# Mutating a nanobody against a Pseudomonas LexA-type DNA-binding domain

The starting design is a nanobody (VHH) that lays its CDR3 loop across a helical face of its target, a LexA repressor DNA-binding domain-containing protein from Pseudomonas.

Target sequence: MQMQTKNELTPVQAETLAFIAEYRKKNGYSATVAEMAKAADVNGNAISGRITTMIKKGAITKTPGIARSIRPVLR

Starting nanobody: DVQLVESGGGLVQPGGSLRLSCAASGFTVSDYSMGWFRQAPGKEREFIGAIRRGSDSPYYAISERGRFTISRDNSKNTLYLQMNSLRPEDTAVYYCAARPGHLIFPRYESFWEYWGQGTLVTVSS

In silico complex, binder last:
Amino acid sequence: MQMQTKNELTPVQAETLAFIAEYRKKNGYSATVAEMAKAADVNGNAISGRITTMIKKGAITKTPGIARSIRPVLR
Amino acid sequence: DVQLVESGGGLVQPGGSLRLSCAASGFTVSDYSMGWFRQAPGKEREFIGAIRRGSDSPYYAISERGRFTISRDNSKNTLYLQMNSLRPEDTAVYYCAARPGHLIFPRYESFWEYWGQGTLVTVSS
Repeated sequence: MQMQTKNELTPVQAETLAFIAEYRKKNGYSATVAEMAKAADVNGNAISGRITTMIKKGAITKTPGIARSIRPVLR
Repeated sequence: DVQLVESGGGLVQPGGSLRLSCAASGFTVSDYSMGWFRQAPGKEREFIGAIRRGSDSPYYAISERGRFTISRDNSKNTLYLQMNSLRPEDTAVYYCAARPGHLIFPRYESFWEYWGQGTLVTVSS
């Protein structure tokens, strides 16, 4: 039996998931890639690649064409 | 009970130097990621740099220009910020902060668990 779980995340990805969730709880809307990059003090390319991988792992989702739509996948 | 106490702030002439200290109690500084922030009047709090848990190599904000040096003395349970070539725009309250675990989002203040009260640095002729 195969299950998608948060156990597949690296420590970096797990902290990124925590950031995404807490930002939404605190602000009432999702962080942008630019805001995440600023918070991580890195270039946006590093964040974009990480987001793509986390979507493929099923940890987060994004609605194409909708701003501020990156969010945790609910279980 | 965890406490962080900054000291060493004061009035300094442009071009001068200051060394700030952050004395920690209630935890061992090498078990935490520890960092420095500052907040200039009317501005958002700004990340300066940190030393990650388990490391002696400081990490500086991408905007840092090499005038500041962060170090940690584990025997004194203290974090330091050496500031050189100070300018009036460096006038701010300087804060020490600590968190357990990895430091992936250093500029996200909510992930820093412990904060000092701050020490004022004024750079003025």

Numbering is sequential along each chain and follows no antibody scheme. At the centre, the binder's Phe105 lies among target residues Glu15, Thr16, Phe19, Met36, Ala39 and Ala40, while the binder's Tyr108 and Phe111 also meet the target's Phe19. Around this aromatic cluster, the binder's Arg99 and Arg107 form salt bridges with the target's Glu15 and Asp41, respectively. Outside CDR3, the binder's Tyr59 (CDR2) and Ile62 (framework) reach that same aspartate.

All structures and outcomes here are computed predictions, and nothing is measured in a lab. Each round mutates the parent sequence, meaning the best design so far, and is compared with it.

## Round 1: I104V and F105Y

I104V with F105Y is predicted to improve binding. Valine keeps isoleucine's contacts with the target's Val12 and Glu15. Tyrosine fills much the same site as phenylalanine, losing touch with the target's Met36 but adding hydrogen bonds to its Thr16 and Arg50. The new hydroxyl is a plausible source of the gain, though the mutations are not tested separately. Both carry forward.

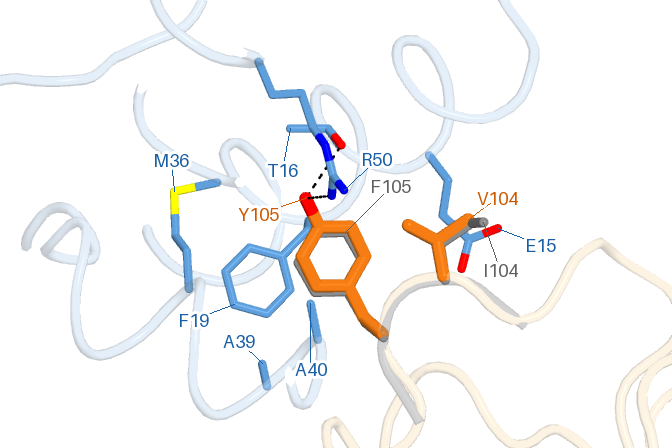
F105Y and I104V near target Glu15, Thr16, Phe19 and Arg50, with old side chains gray, new ones orange and target residues blue. These views use one predicted model apiece and draw its polar contacts as dashes; the discussion ignores those that don't recur across predictions.

## Round 2: R99S and L103N

R99S with L103N brings a large predicted loss, and the parent sequence stands. The variant has no reliable placement on the target, so only the old contacts offer clues. Serine cannot replace the salt bridge from the binder's Arg99 to the target's Glu15, a residue that binder Leu103 only grazes.

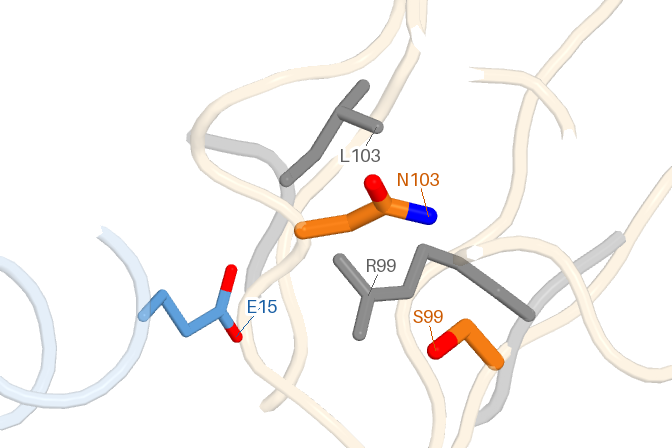
R99S and L103N beside target Glu15.

## Round 3: Y105R and R107G

With Y105R and R107G, the modelled interaction gets much weaker, and both are dropped. No dependable complex emerges. Arginine puts a flexible cation where a flat ring meets the target's Phe19, Ala39 and Ala40, while glycine removes the salt bridge to its Asp41. Either could be costly.

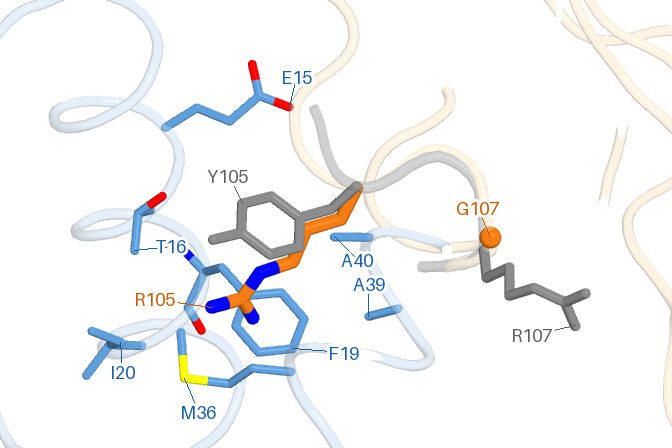
Y105R and R107G, laid onto the parent's pose, near target Thr16, Phe19 and Ala39.

## Round 4: Y108R and S110R

The Y108R and S110R variant underperforms badly in silico and is set aside, its docking uncertain. In the parent sequence, Tyr108 rests against the target's Phe19 and Glu22, and Ser110 hydrogen-bonds to the target's Lys26. Two arginines near that lysine may introduce repulsion while sacrificing an aromatic contact.

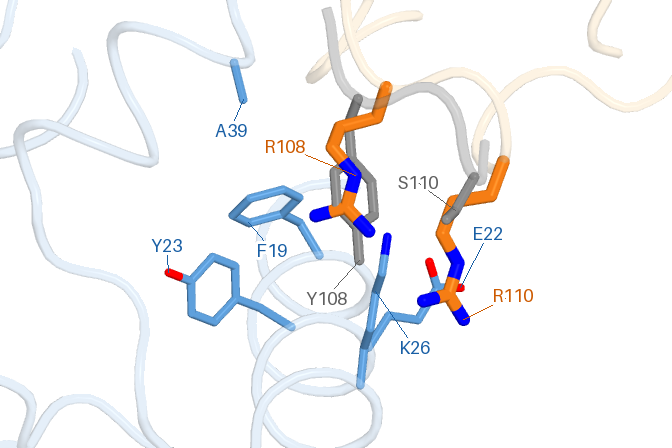
Y108R and S110R near target Phe19, Glu22 and Lys26.

## Round 5: Y105F and P106V

Y105F with P106V is predicted to impair binding, so neither is kept. Phenylalanine gives up the hydrogen bonds to the target's Thr16 and Arg50. New hydrogen bonds involving backbone atoms link binder Phe105, Val106 and Arg107 to target Glu15, Ala39 and Lys38, respectively, but apparently do not compensate.

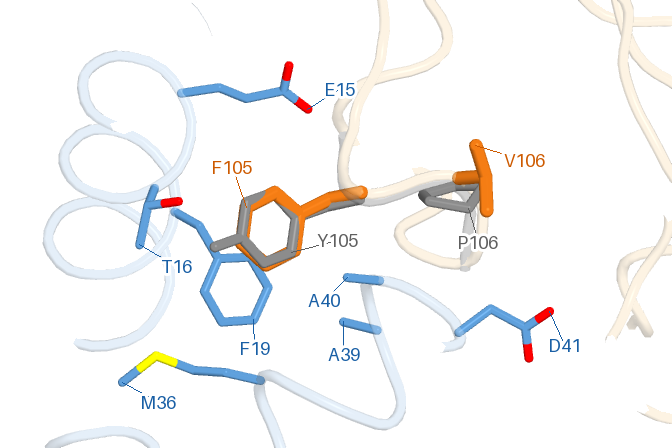
Y105F and P106V near target Thr16, Phe19, Ala39 and Ala40.

## Round 6: Y108H and F111M

Y108H with F111M produces a large predicted loss and is discarded. Both new side chains still touch the target's Phe19, but histidine loses its contact with target Glu22, and methionine with target Glu15. The backbone hydrogen bond from binder Val104 to Glu15 also disappears. Larger rings may cover this helix better.

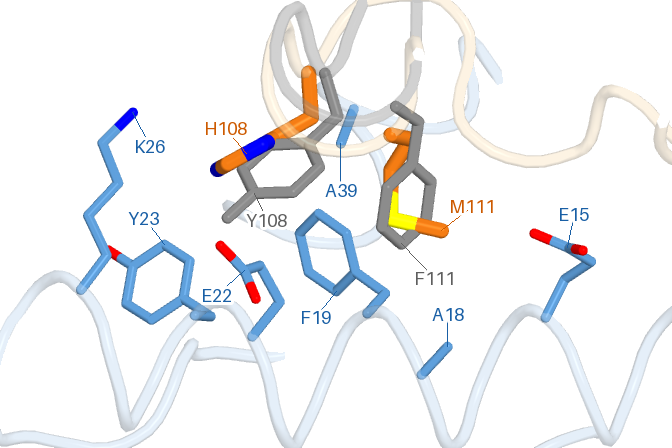
Y108H and F111M near target Glu15, Ala18, Phe19 and Glu22.

## Round 7: V104S and Y105G

V104S with Y105G weakens the modelled interaction sharply, leaving the parent sequence in place. The binding geometry is unresolved. Serine offers less nonpolar surface to the target's Val12, and glycine deletes the central ring with its hydrogen bonds, probably leaving too little to anchor the loop.

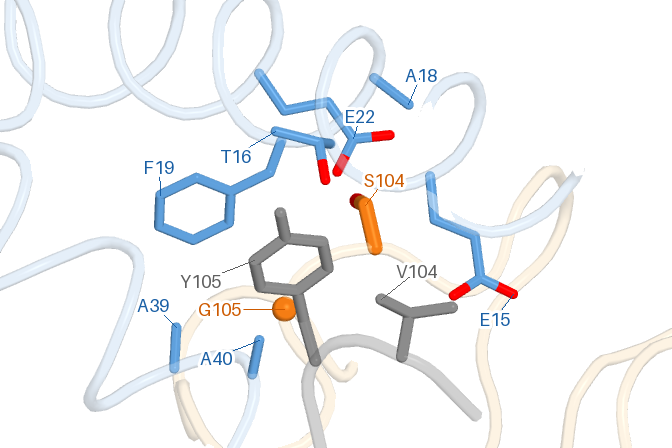
V104S and Y105G near target Glu15, Thr16 and Phe19.

## Round 8: R99L and V104K

R99L with V104K is predicted to impair binding severely and is not retained. There is no trustworthy structure to inspect. Leucine cannot form a salt bridge with the target's Glu15, and offering a lysine from a different position does not appear to substitute.

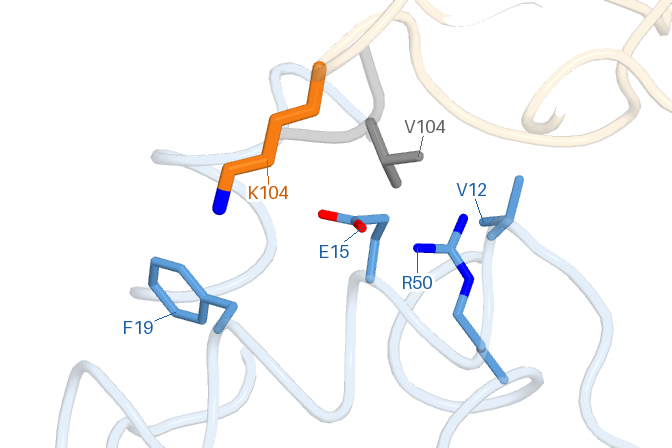
V104K near target Val12 and Glu15.

## Round 9: Y59V and R99N

Y59V with R99N underperforms by a wide margin in silico, and the parent sequence stays. The variant cannot be positioned with confidence. Valine lacks the hydroxyl that bonds to the target's Asp41, and asparagine lacks the charge that pairs with its Glu15, so both ends of the interface may loosen.

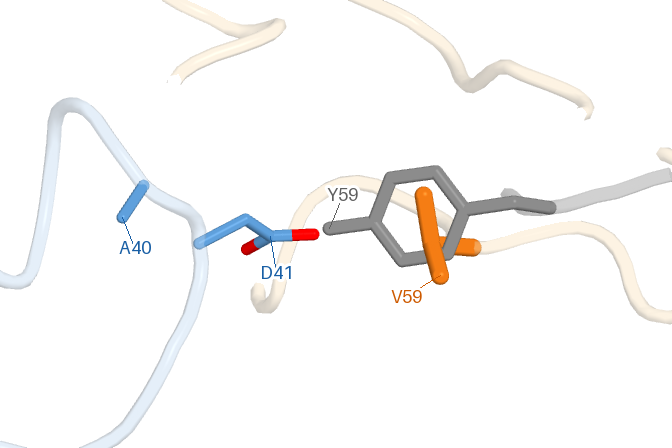
Y59V near target Ala40 and Asp41.

## Round 10: Y59P and F111Q

Y59P with F111Q gives a large predicted loss and is rejected, with no credible bound arrangement. Proline removes the hydrogen bond to the target's Asp41 and may distort the nanobody's backbone. Glutamine puts a polar amide where a ring covers the target's Ala18 and Phe19.

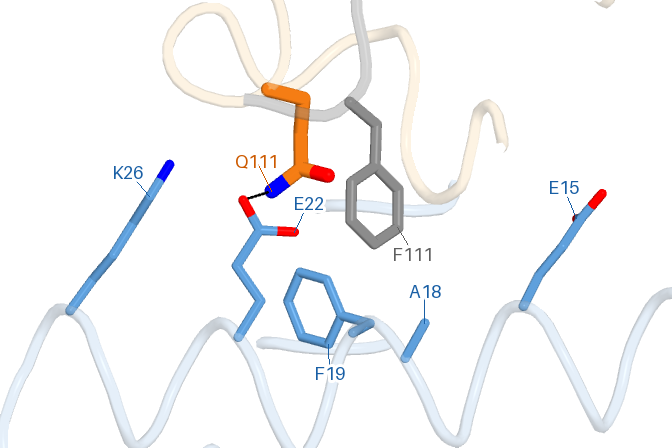
F111Q near target Glu15, Ala18 and Phe19.

## Round 11: Y108W and S110G

With Y108W and S110G, the modelled interaction gets stronger, and both join the parent sequence. Tryptophan keeps the contacts with the target's Phe19 and Glu22 and extends to its Tyr23 and Lys26. Glycine hydrogen-bonds to that lysine through its backbone and may make room for the larger ring.

Other contacts shift too: binder His102 and Tyr105 now touch target Glu15 and Met36, respectively. The binder's Ile62 and Val104 lose their backbone hydrogen bonds, and its Pro106 eases away from target Ala40.

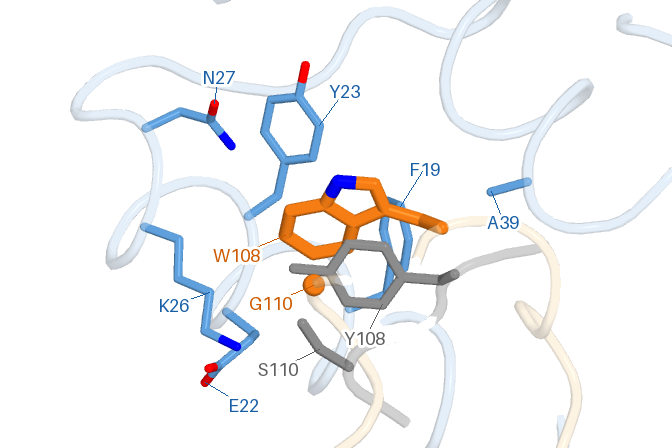
Y108W and S110G near target Phe19, Glu22, Tyr23 and Lys26.

## Round 12: G101R and P106F

G101R with P106F is predicted to impair binding greatly, and the pair is dropped. The variant has no convincing placement. The original glycine only brushes the target's Glu15, and the proline its Ala39 and Ala40, so lost contacts explain little. Crowding or an altered loop shape is possible.

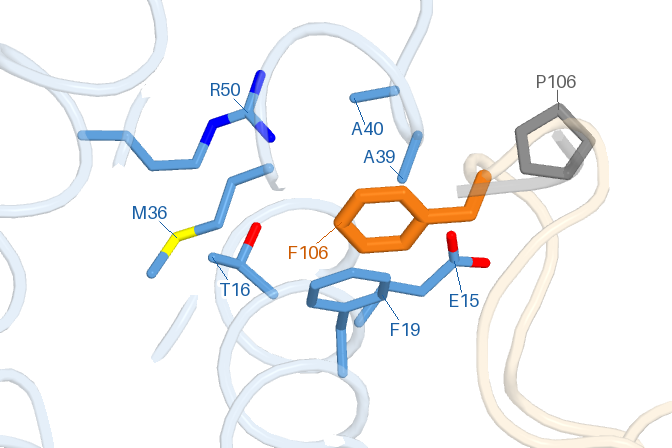
P106F near target Phe19, Ala39 and Ala40.

## Round 13: V104D and G110H

V104D with G110H leads to a steep predicted loss and goes no further. The complex is too uncertain to read directly. Aspartate would bring a negative charge beside the target's Glu15, and histidine could crowd the backbone's approach to target Lys26.

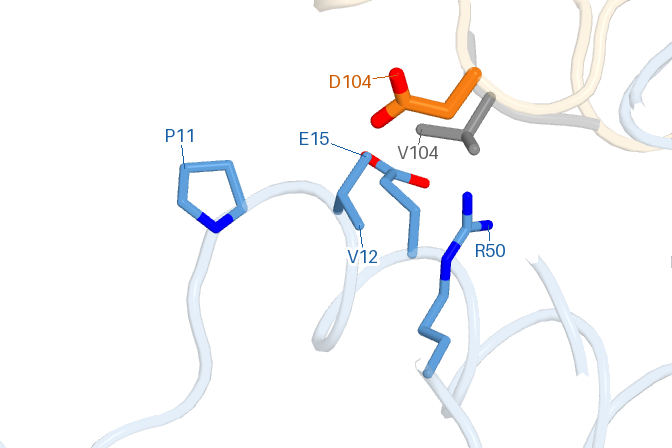
V104D near target Val12 and Glu15.

## Round 14: Y59F and W108Y

The Y59F and W108Y variant strongly underperforms the parent sequence in silico and is set aside. Tyrosine at 108 gains a hydrogen bond to the target's Glu22 but no longer reaches its Tyr23 or Lys26, and binder Gly110 loses its bond to that lysine. Binder position 59 goes from marginal contact to nothing persistent. The result fits a benefit from tryptophan's reach, without isolating it.

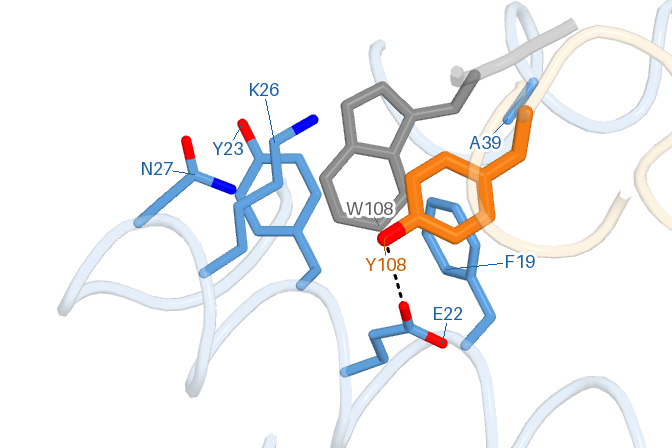
W108Y near target Phe19, Glu22, Tyr23 and Lys26.

## Round 15: R107F and F111G

R107F with F111G makes the modelled interaction weaker, so the parent sequence is unchanged. Phenylalanine at 107 keeps the backbone hydrogen bond to the target's Ala39 and still touches its Asp41, but without a salt bridge. Glycine at 111 abandons the contacts with target Ala18, Phe19 and Glu22.

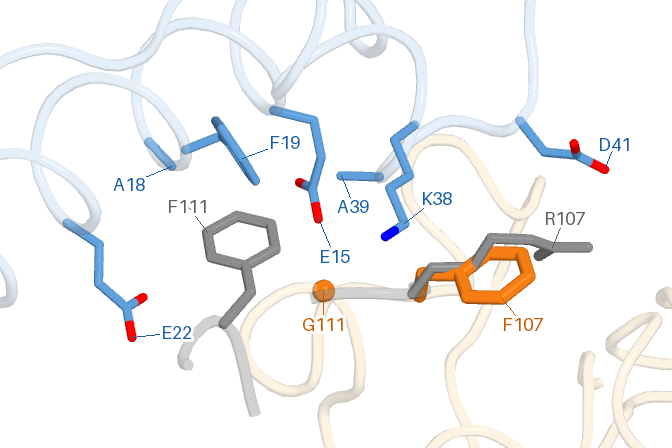
R107F and F111G near target Ala18, Phe19, Ala39 and Asp41.

## Round 16: Y105F and G110E

Y105F with G110E is a large predicted loss, and neither carries forward. Glutamate forms a salt bridge with the target's Lys26, but the backbone hydrogen bond to that lysine goes, as does its contact with binder Trp108. Phenylalanine again forfeits the bonds to target Thr16 and Arg50. The new charge pair seems a poor trade.

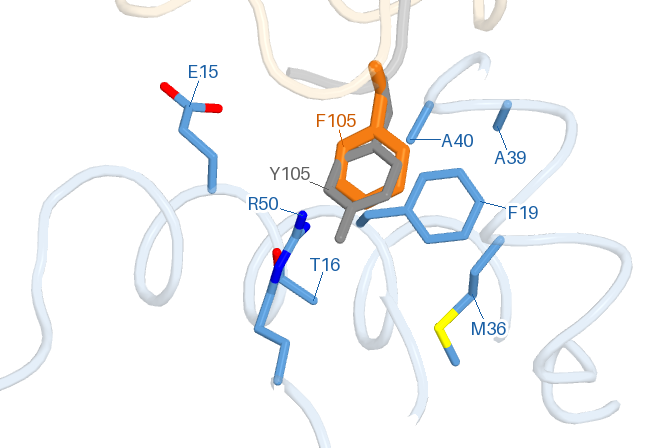
Y105F near target Thr16, Phe19, Met36 and Arg50.

## Round 17: R107K and F111G

R107K with F111G is predicted to impair binding heavily and is discarded. Lysine preserves the salt bridge to the target's Asp41 and the backbone bond to its Ala39, while glycine again loses the ring's contacts. Round 15 shares F111G yet suffers less with phenylalanine at 107. The contacts do not explain that difference, which suggests that charge at 107 is not decisive.

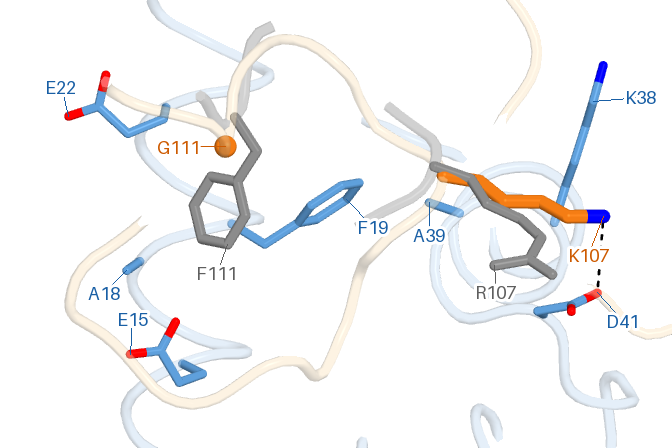
R107K and F111G near target Phe19, Lys38, Ala39 and Asp41.

## Round 18: L103I and P106F

L103I with P106F outperforms the parent sequence in silico, and both are adopted. Isoleucine only skims the target's Glu15. Phenylalanine lies against target Ala40 and Asp41 and makes a backbone hydrogen bond with Ala39, perhaps using the amide hydrogen that proline lacks. Binder Tyr59 gains contact with Asp41, while binder His102, Val104 and Arg107 lose contact with target Glu15, Val12 and Asp41, respectively.

Since P106F also appears in round 12, the loss there probably reflects G101R or that particular combination.

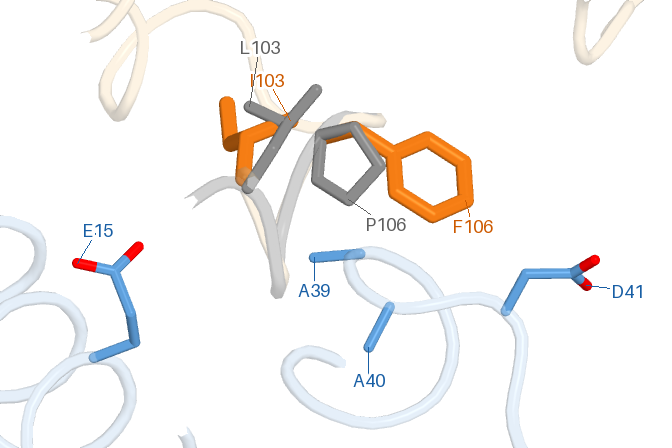
L103I and P106F near target Glu15, Ala39, Ala40 and Asp41.

## Round 19: Y105F and G110S

With Y105F and G110S, the modelled interaction gets far weaker, and the parent sequence holds. Phenylalanine keeps the ring's neighbours but cannot hydrogen-bond to the target's Thr16 and Arg50. Serine loses glycine's backbone bond to target Lys26. Both changes are chemically small, yet each removes a directional interaction.

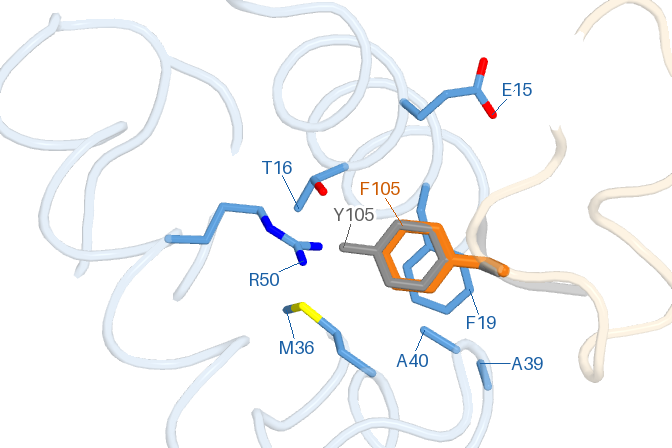
Y105F near target Thr16, Phe19 and Arg50.

## The resulting design

The best design comes from round 18. It carries L103I, I104V, F105Y, P106F, Y108W and S110G, far outperforms the start in silico, and has a confidently predicted interface.

Final nanobody: DVQLVESGGGLVQPGGSLRLSCAASGFTVSDYSMGWFRQAPGKEREFIGAIRRGSDSPYYAISERGRFTISRDNSKNTLYLQMNSLRPEDTAVYYCAARPGHIVYFRWEGFWEYWGQGTLVTVSS

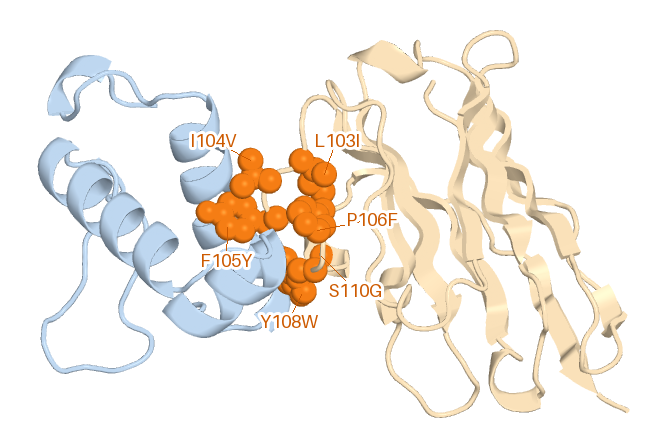
The whole final complex, with the target pale blue, the binder pale orange and side chains that differ from the start as orange spheres.

## What this target wants from a binder

The predictions favor an aromatic CDR3 spread over the target's Phe19, Ala39 and Ala40, with polar links around it. Because the mutations come in pairs, preferences at single positions remain inferences.

At binder position 105, the favored residue is tyrosine, whose hydroxyl reaches target Thr16 and Arg50. Tryptophan at 108 with glycine at 110 extends the interface to target Tyr23 and Lys26. Phenylalanine at 111 covers target Ala18 and Phe19, and phenylalanine at 106, alongside isoleucine at 103, engages target Ala39 to Asp41.

At the edges, the predictions favor keeping binder Arg99 opposite target Glu15, a small hydrophobic residue at 104, and binder Tyr59 beside target Asp41. Binder Arg107 stays, though its backbone bond to target Ala39 persists where its salt bridge does not.

The changes to avoid, as modelled, are shrinking the binder's rings at 105, 108 or 111, removing the hydroxyl at 105 or the charge at 99, placing charges at 101, 104, 105 or 108, and adding a side chain at 110 beside Trp108.